The target was a bacterial PIN domain-containing protein: MYLLDTDHISILDRGGQQAQQLLKKLAAITSSEVATTIITYEEQMRGWLSYIAKTSSIETQVVAYRRLEKHLANYRTIPIVGFDEKAGQVFQELRVTYPRLGSMDLKIAAISMVNQAILLTRNLSDFGQIAGLRAEDWTITGN

Starting antibody Fv (heavy chain H: and light chain L:, each numbered sequentially; target residues have no prefix): VH: QVQLVQSGAEVKKPGASVKVSCKAFGYISIFELFHWVRQAPGQGLEWVGWINIEIDVTNYAQKFQGRVTMTRDTSISTAYMELSRLRSDDTAVYYCARFYFFKNRGLIWGQGTMVTVSS VL: DIQMTQSPSSVSASVGDRVTIACRASESIRNYLNWYQQRPGKAPQLLIYAASRLKSGVPSRFSGSGSGTDFTLTINSLQPEDFATYYCQQGRKDPVTFGGGTKLEIK

Modelled complex:
Amino acid sequence: MYLLDTDHISILDRGGQQAQQLLKKLAAITSSEVATTIITYEEQMRGWLSYIAKTSSIETQVVAYRRLEKHLANYRTIPIVGFDEKAGQVFQELRVTYPRLGSMDLKIAAISMVNQAILLTRNLSDFGQIAGLRAEDWTITGN
Amino acid sequence: QVQLVQSGAEVKKPGASVKVSCKAFGYISIFELFHWVRQAPGQGLEWVGWINIEIDVTNYAQKFQGRVTMTRDTSISTAYMELSRLRSDDTAVYYCARFYFFKNRGLIWGQGTMVTVSS
Amino acid sequence: DIQMTQSPSSVSASVGDRVTIACRASESIRNYLNWYQQRPGKAPQLLIYAASRLKSGVPSRFSGSGSGTDFTLTINSLQPEDFATYYCQQGRKDPVTFGGGTKLEIK
Repeated sequence: MYLLDTDHISILDRGGQQAQQLLKKLAAITSSEVATTIITYEEQMRGWLSYIAKTSSIETQVVAYRRLEKHLANYRTIPIVGFDEKAGQVFQELRVTYPRLGSMDLKIAAISMVNQAILLTRNLSDFGQIAGLRAEDWTITGN
Repeated sequence: QVQLVQSGAEVKKPGASVKVSCKAFGYISIFELFHWVRQAPGQGLEWVGWINIEIDVTNYAQKFQGRVTMTRDTSISTAYMELSRLRSDDTAVYYCARFYFFKNRGLIWGQGTMVTVSS
Repeated sequence: DIQMTQSPSSVSASVGDRVTIACRASESIRNYLNWYQQRPGKAPQLLIYAASRLKSGVPSRFSGSGSGTDFTLTINSLQPEDFATYYCQQGRKDPVTFGGGTKLEIK
């Protein structure tokens, strides 16, 4: 199983050459399970709620809510892995071991470890510190 | 189930171009690829390339690089494949085929478009 | 690119027979193998994905097996509608590639 972090989903949304490189690798795993976490959804939702709260004109609000509708439509099609009791237990252990890492990242790591998944993320500097976590960056060119 | 409907048969002369359309019904997400695959008469299947129509990202087979262009119109959920400088060995049925990353169940094919290149 | 080799290129069989078609990949594709049926004048249609999983609505007389480099499509108790060309397709690496096909003809 491969779990897309927020940065990987955002690169697909932006398009361009990084999206092409990521799509080439995703196209090659046609029989594999690809999903995202409920924590990734939470992070994106927090970002959208903050953006909407900053809009001041009716015109910018209309655009912001239209983008929120598109975000909802995309997530209706993405498999989401939840934060269950097993992930909660692993998260509590990780929080003790890695007190300087952010709570959202540790929840993502816990979900990934419980599901024996490979986490696709650009944040290898943080996730690479976590023993037993498999993490890769598929936005980098070459292989 | 999502159906793919392709444009009608075309007859072209060598040196011309052809543009084939593929209309998808239902929701199109950023997690889908539209493959183009051709089949010459009596021959097997040959991959031409793919497009992600939501974000306009393409990947072409090396054999077709420089002659093929894949485009889209998101307002009507339609993918296009244009092949230029046609040769007689480009005579084939051209299929579009839909792939969705998160339900990895192979390709879902359109009905095909016959392109005949003759002098 | 991953080369896919199908055998035999054609087979003649009677209704009720059991037929086996082989597909070999030039490198390991794990279970990233699909099987398609193409009837004359029609588009290919998916039969089996992930080497052994039957697409919904496909009769249970079809089965797939194998992993790594060697794969098999088996058709038990052939029916008149099964006379078609069959293709394997790997989905392990971009670009996707297809076997050369196996034409199944009525004896």

Every structure and binding outcome here was predicted by computation rather than measured.

## Design 1: H:W50I

The predicted verdict on H:W50I was greatly reduced binding. In the parent (the best design so far, here the starting Fv), this CDR-H2 tryptophan lay against target L23 and K24. The variant could not be placed reliably, but isoleucine was plausibly too small to cover the same stretch of helix.

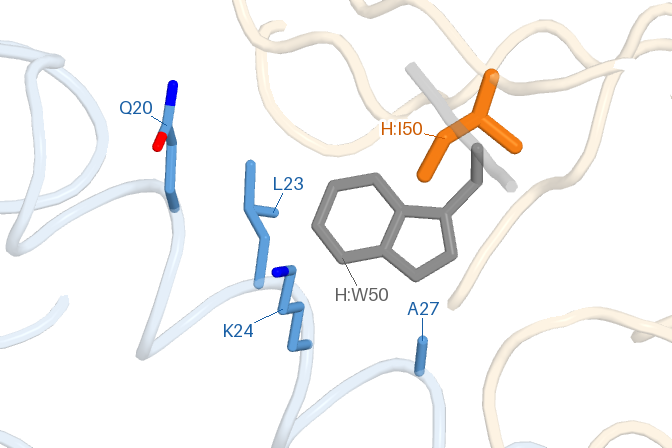
H:W50I beside target Q20, L23, K24 and A27, with the old side chain gray, the new one orange and the target's residues blue. Only one of the repeated predictions is pictured each time, with dashes for its possible hydrogen bonds; the text counts only contacts that most of the models share.

## Design 2: L:Y32R

The L:Y32R edit left predicted affinity about the same. In CDR-L1, tyrosine had touched target I29 and S31, while arginine kept I29 and hydrogen-bonded to target S32. That looked like an even trade of packing for a polar contact, and the parent stayed.

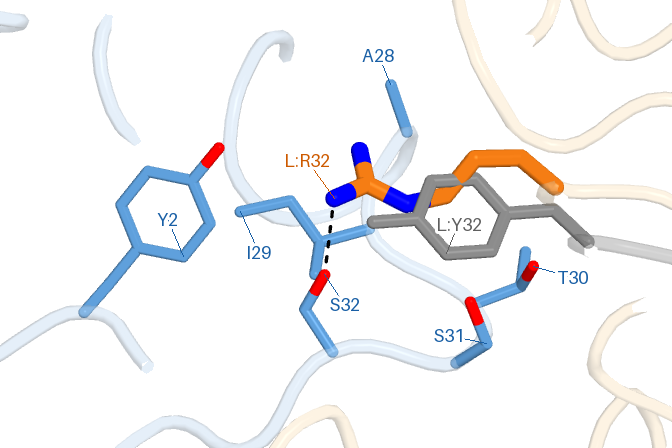
L:Y32R beside target A28, I29, T30, S31 and S32.

## Design 3: H:Y100G

Set against the parent, H:Y100G was predicted to bind tighter. The CDR-H3 tyrosine had packed against and hydrogen-bonded to target T77, whereas glycine made no lasting contact.

CDR-H1 rearranged its contacts: H:S29 picked up target N74 and a hydrogen bond to T77, while H:Y27 left those residues for R76. Removing the ring may have let that loop settle more comfortably. This design became the parent.

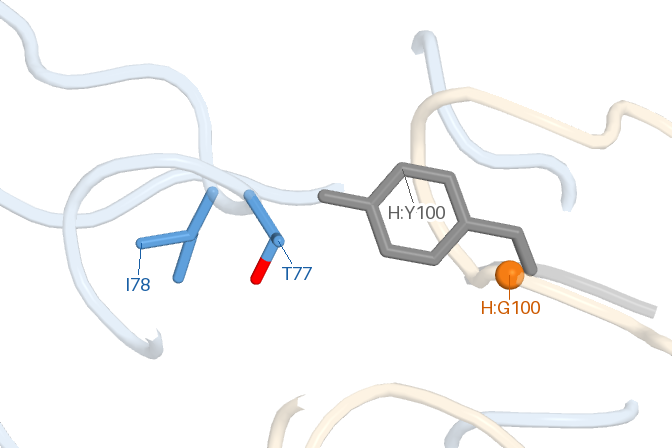
H:Y100G beside target T77 and I78.

## Design 4: H:F101Y

According to the prediction, H:F101Y bound worse than the parent. The CDR-H3 phenylalanine had covered target L23, L26 and A27, with a backbone hydrogen bond to S31. Tyrosine kept only A27, hydrogen-bonding to its backbone. The hydroxyl probably drew the ring away from the greasy leucines, and the edit was dropped.

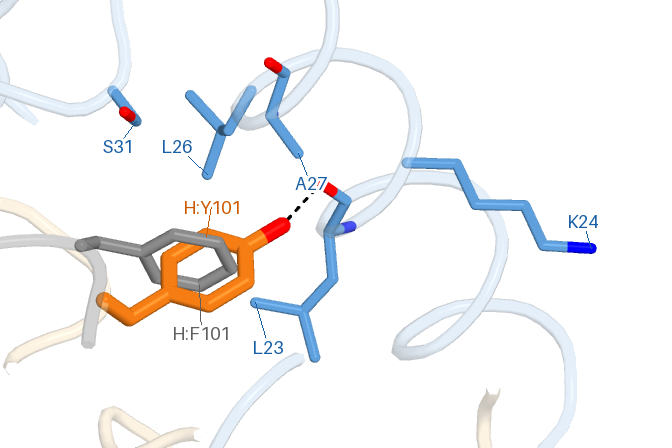
H:F101Y beside target L23, L26, A27 and S31.

## Design 5: L:Y32R/L:V96L

When assessed, L:Y32R/L:V96L outperformed the parent in modelled binding. L:Y32 had rested on target A28, I29 and T30; arginine touched A28 and hydrogen-bonded to the backbone of A27. Exposed carbonyls at a helix end are natural partners for arginine.

In CDR-L3, neither L:V96 nor L:L96 touched the target consistently. This comparison could not divide the credit, and both edits were carried forward.

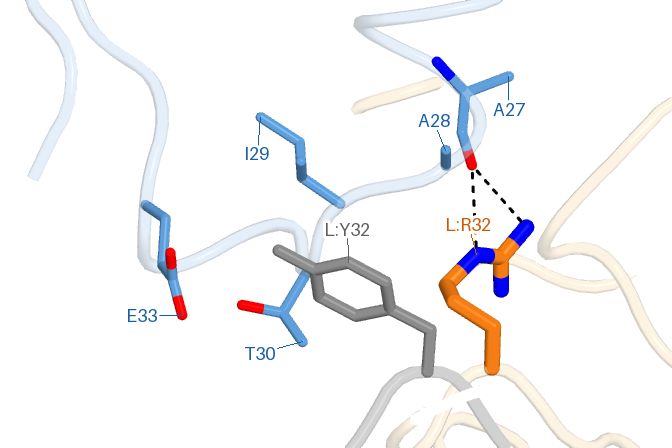
L:Y32R beside target A27, A28, I29, T30 and E33.

## Design 6: H:Y27N

The computed verdict on H:Y27N was essentially unchanged binding. The CDR-H1 tyrosine had touched target A73 and hydrogen-bonded to the backbone of E69, while asparagine only grazed R76. The tyrosine's contacts apparently mattered little, and the parent was kept.

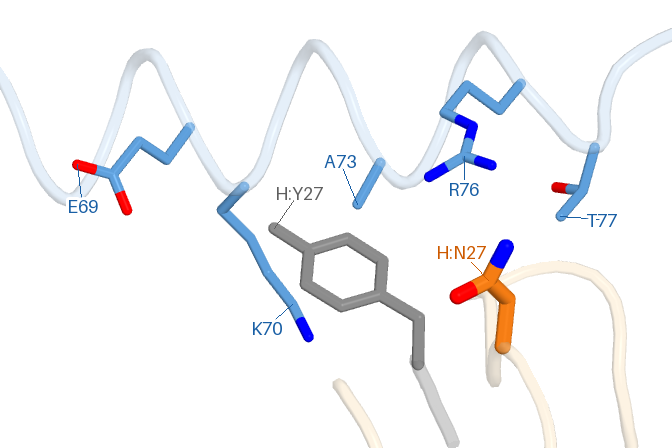
H:Y27N beside target E69, K70, A73 and R76.

## Design 7: H:F31I

The H:F31I edit severely compromised predicted affinity. This CDR-H1 phenylalanine had bridged target L12, N74 and I78; isoleucine lost them and touched V34 instead. Both side chains are hydrophobic, so the ring's reach and flat shape probably mattered. The edit was discarded.

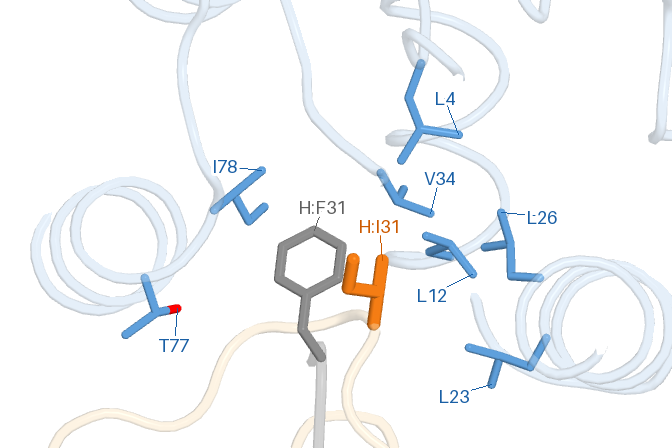
H:F31I beside target L12, V34, T77 and I78.

## Design 8: L:R32Y

Compared with the parent, the L:R32Y reversion was predicted to bind far more weakly, so arginine stayed. Tyrosine moved the hydrogen bond from the backbone of target A27 to that of A28 and regained I29 and T30, while L:R30 gained a salt bridge to target E33.

Those contacts did not explain the loss. The reversion did single out L:R32 as important in this parent. Since arginine was neutral in design 2, its value seemed to depend on the surrounding sequence.

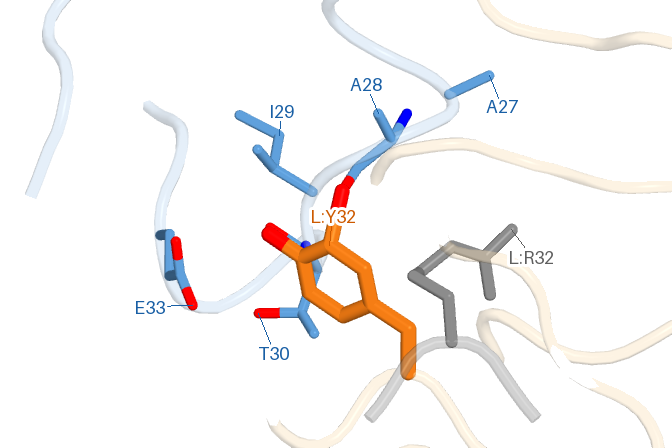
L:R32Y beside target A27, A28, I29, T30 and E33.

## Design 9: H:I30L/H:F101I

According to the prediction, H:I30L/H:F101I bound much like the parent. In CDR-H1, H:L30 kept target L12 and the backbone hydrogen bond to N74, but traded packing against N74 for D13. In CDR-H3, H:I101 held target L26 and let go of L23 and A27. Either both hydrophobic swaps were tolerated or their effects cancelled. Neither was kept.

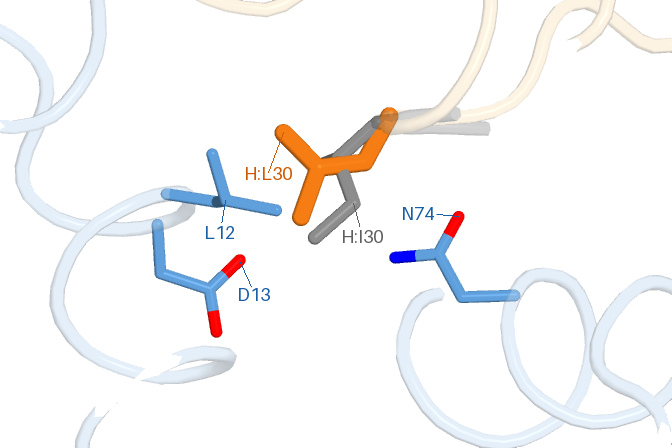
H:I30L beside target L12, D13 and N74.

## Design 10: H:F99S

On assessment, H:F99S beat the parent in predicted binding. The CDR-H3 phenylalanine had leaned on target A27, while serine had no persistent contact.

The binder shifted, gaining hydrogen bonds from H:Y27 to target E69 and from H:S29 to target N74, although H:W50 lost target L23. The bulky ring may have been blocking a better overall fit. This became the parent.

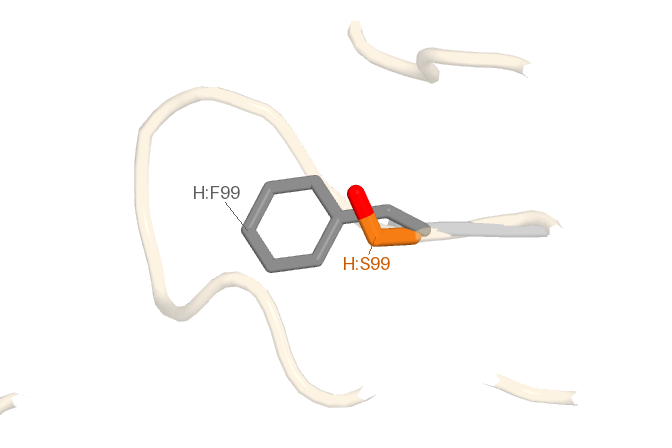
H:F99S with the old binder laid onto the new pose and no target residue near enough to draw.

## Design 11: H:F101L

The predicted verdict on H:F101L was improved binding. Phenylalanine had touched target L23 and A27; leucine kept only A27, which H:W50 now reached as well. The contacts offered little explanation, though a compact nonpolar side chain may have left more room for the tryptophan. The edit was carried forward.

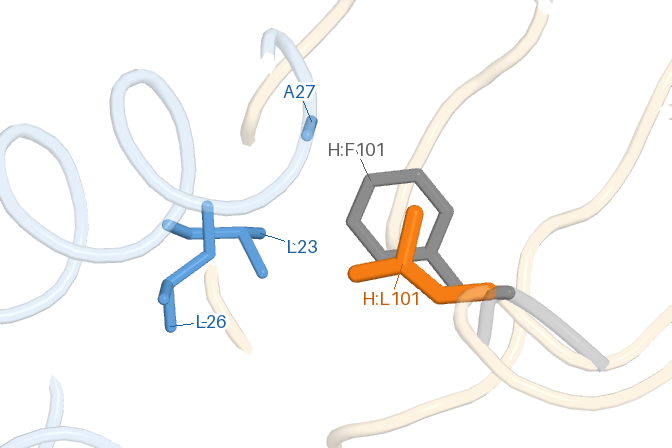
H:F101L beside target L23, L26 and A27.

## Design 12: H:R105Y

The H:R105Y edit had little effect on computed affinity. This CDR-H3 arginine had merely brushed target A27, and tyrosine found no stable partner, as suited a position now at the interface's edge. The parent stayed.

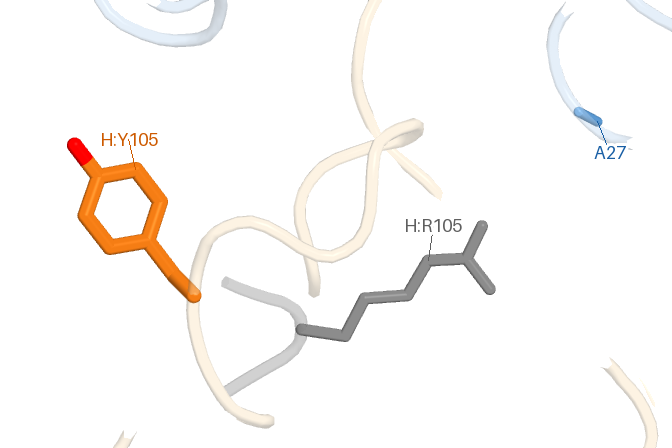
H:R105Y beside target A27.

## Design 13: H:F31R

Next to the parent, H:F31R was expected to bind far more weakly. Phenylalanine had nestled among target I9, L12, N74, T77 and I78. The variant gave no trustworthy binding geometry, but putting a charge in that largely nonpolar site was the likely problem. The edit was dropped.

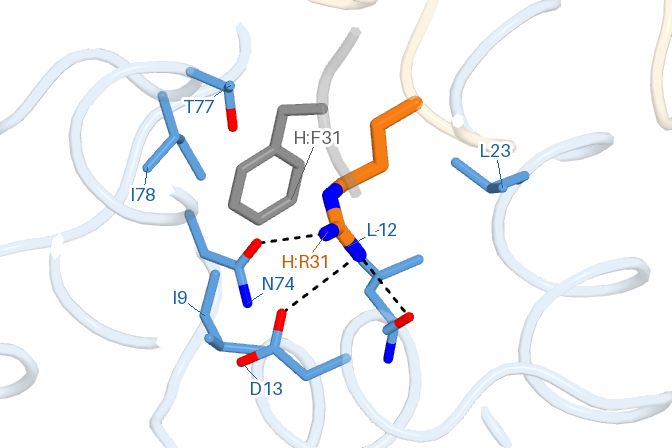
H:F31R beside target I9, L12, N74, T77 and I78.

## Design 14: H:I55N/H:F102L

According to the prediction, H:I55N/H:F102L bound far worse than the parent. In CDR-H2, H:I55 had covered target L12, A19, Q20 and L23, whereas asparagine only hydrogen-bonded to the backbone of L12. In CDR-H3, H:F102 had contacted target L26, V34 and I78; leucine touched E33 and V34.

Both edits gave up hydrophobic packing, so either could have been responsible. Neither was kept.

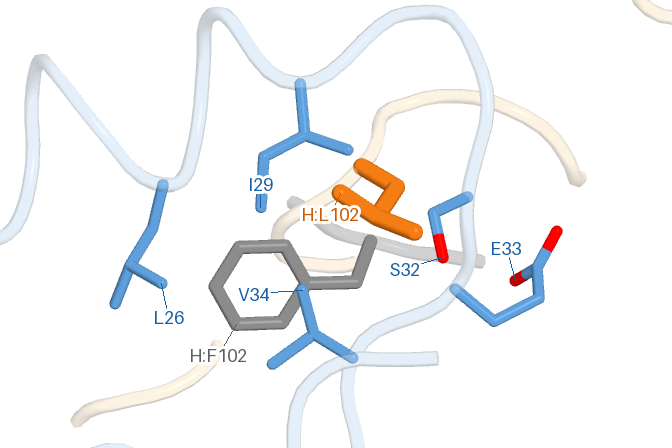
H:F102L beside target L26, E33 and V34, with the old binder laid onto the new pose.

## Design 15: H:E54D/H:F102W

When assessed, H:E54D/H:F102W roughly matched the parent in modelled binding. The shorter CDR-H2 acid lost its packing against target K70 but kept the salt bridge. Tryptophan still covered target V34 and I78, and hydrogen-bonded to the backbone of L26. Preserving the charge and the aromatic surface seemed sufficient, but the parent stayed.

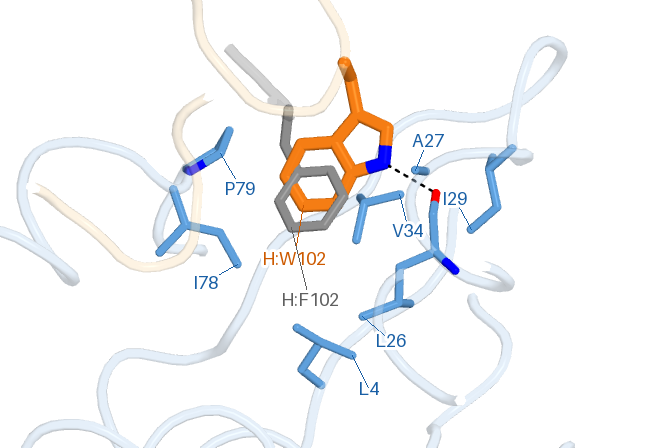
H:F102W beside target L26, V34, I78 and P79.

## Design 16: H:F31K

The computed verdict on H:F31K was sharply reduced binding. Of phenylalanine's partners, lysine kept only target L12, adding a hydrogen bond to its backbone and a salt bridge to D13. The binder shifted, and H:Y27 lost target E69 and K70. The new polar contacts apparently could not replace the ring's packing, and the edit was discarded.

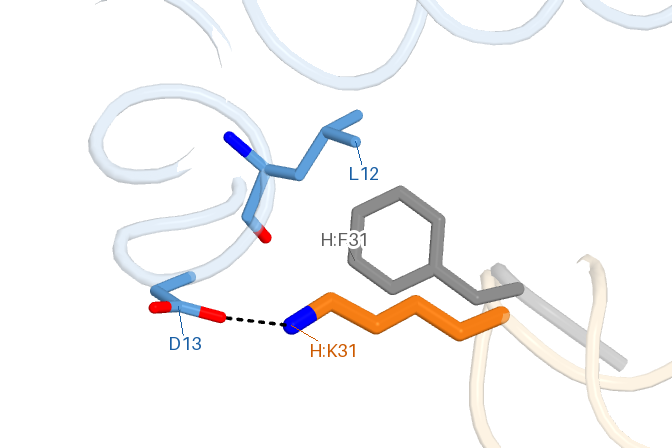
H:F31K beside target L12 and D13, with the old binder laid onto the new pose.

## What the predictions favored

Design 11 was the best overall, with far better predicted binding than the start. It carried H:F99S/H:Y100G/H:F101L/L:Y32R/L:V96L.

Its sequence was: VH: QVQLVQSGAEVKKPGASVKVSCKAFGYISIFELFHWVRQAPGQGLEWVGWINIEIDVTNYAQKFQGRVTMTRDTSISTAYMELSRLRSDDTAVYYCARSGLFKNRGLIWGQGTMVTVSS VL: DIQMTQSPSSVSASVGDRVTIACRASESIRNRLNWYQQRPGKAPQLLIYAASRLKSGVPSRFSGSGSGTDFTLTINSLQPEDFATYYCQQGRKDPLTFGGGTKLEIK

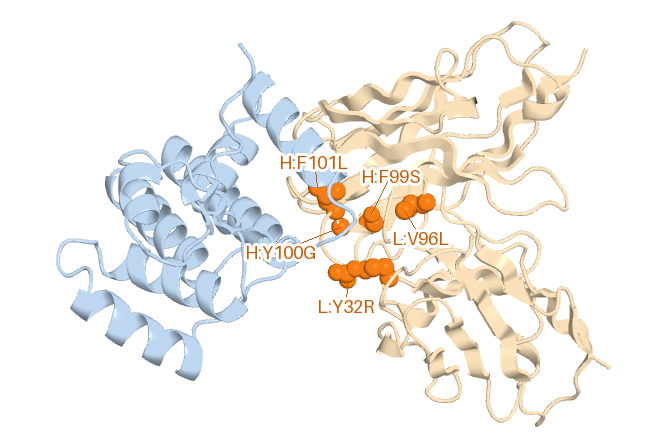
The final complex, with the target pale blue, the binder pale orange and side chains that differ from the start as orange spheres.

The predictions favored hydrophobic coverage of the target surface around L12, L23, V34 and I78. The clearest requirement was phenylalanine at H:31, where isoleucine, arginine and lysine were all very costly. Tryptophan at H:50 also mattered. Isoleucine at H:55 and an aromatic at H:102 looked worth keeping, though they were only changed in paired edits.

In CDR-H3, the models preferred less bulk just before H:F102: serine at H:99, glycine at H:100 and leucine at H:101. They also favored arginine at L:32 once H:G100 and L:L96 were present, and it ended up paired with target E33. L:V96L had no demonstrated benefit of its own. Either acid at H:54 reached target K70, while H:27 and H:105 tolerated the swaps tried.

For predicted binding, the things to avoid were charged or polar groups on the hydrophobic patch, smaller replacements for the aromatic anchors, and a crowd of rings at H:99 to H:101.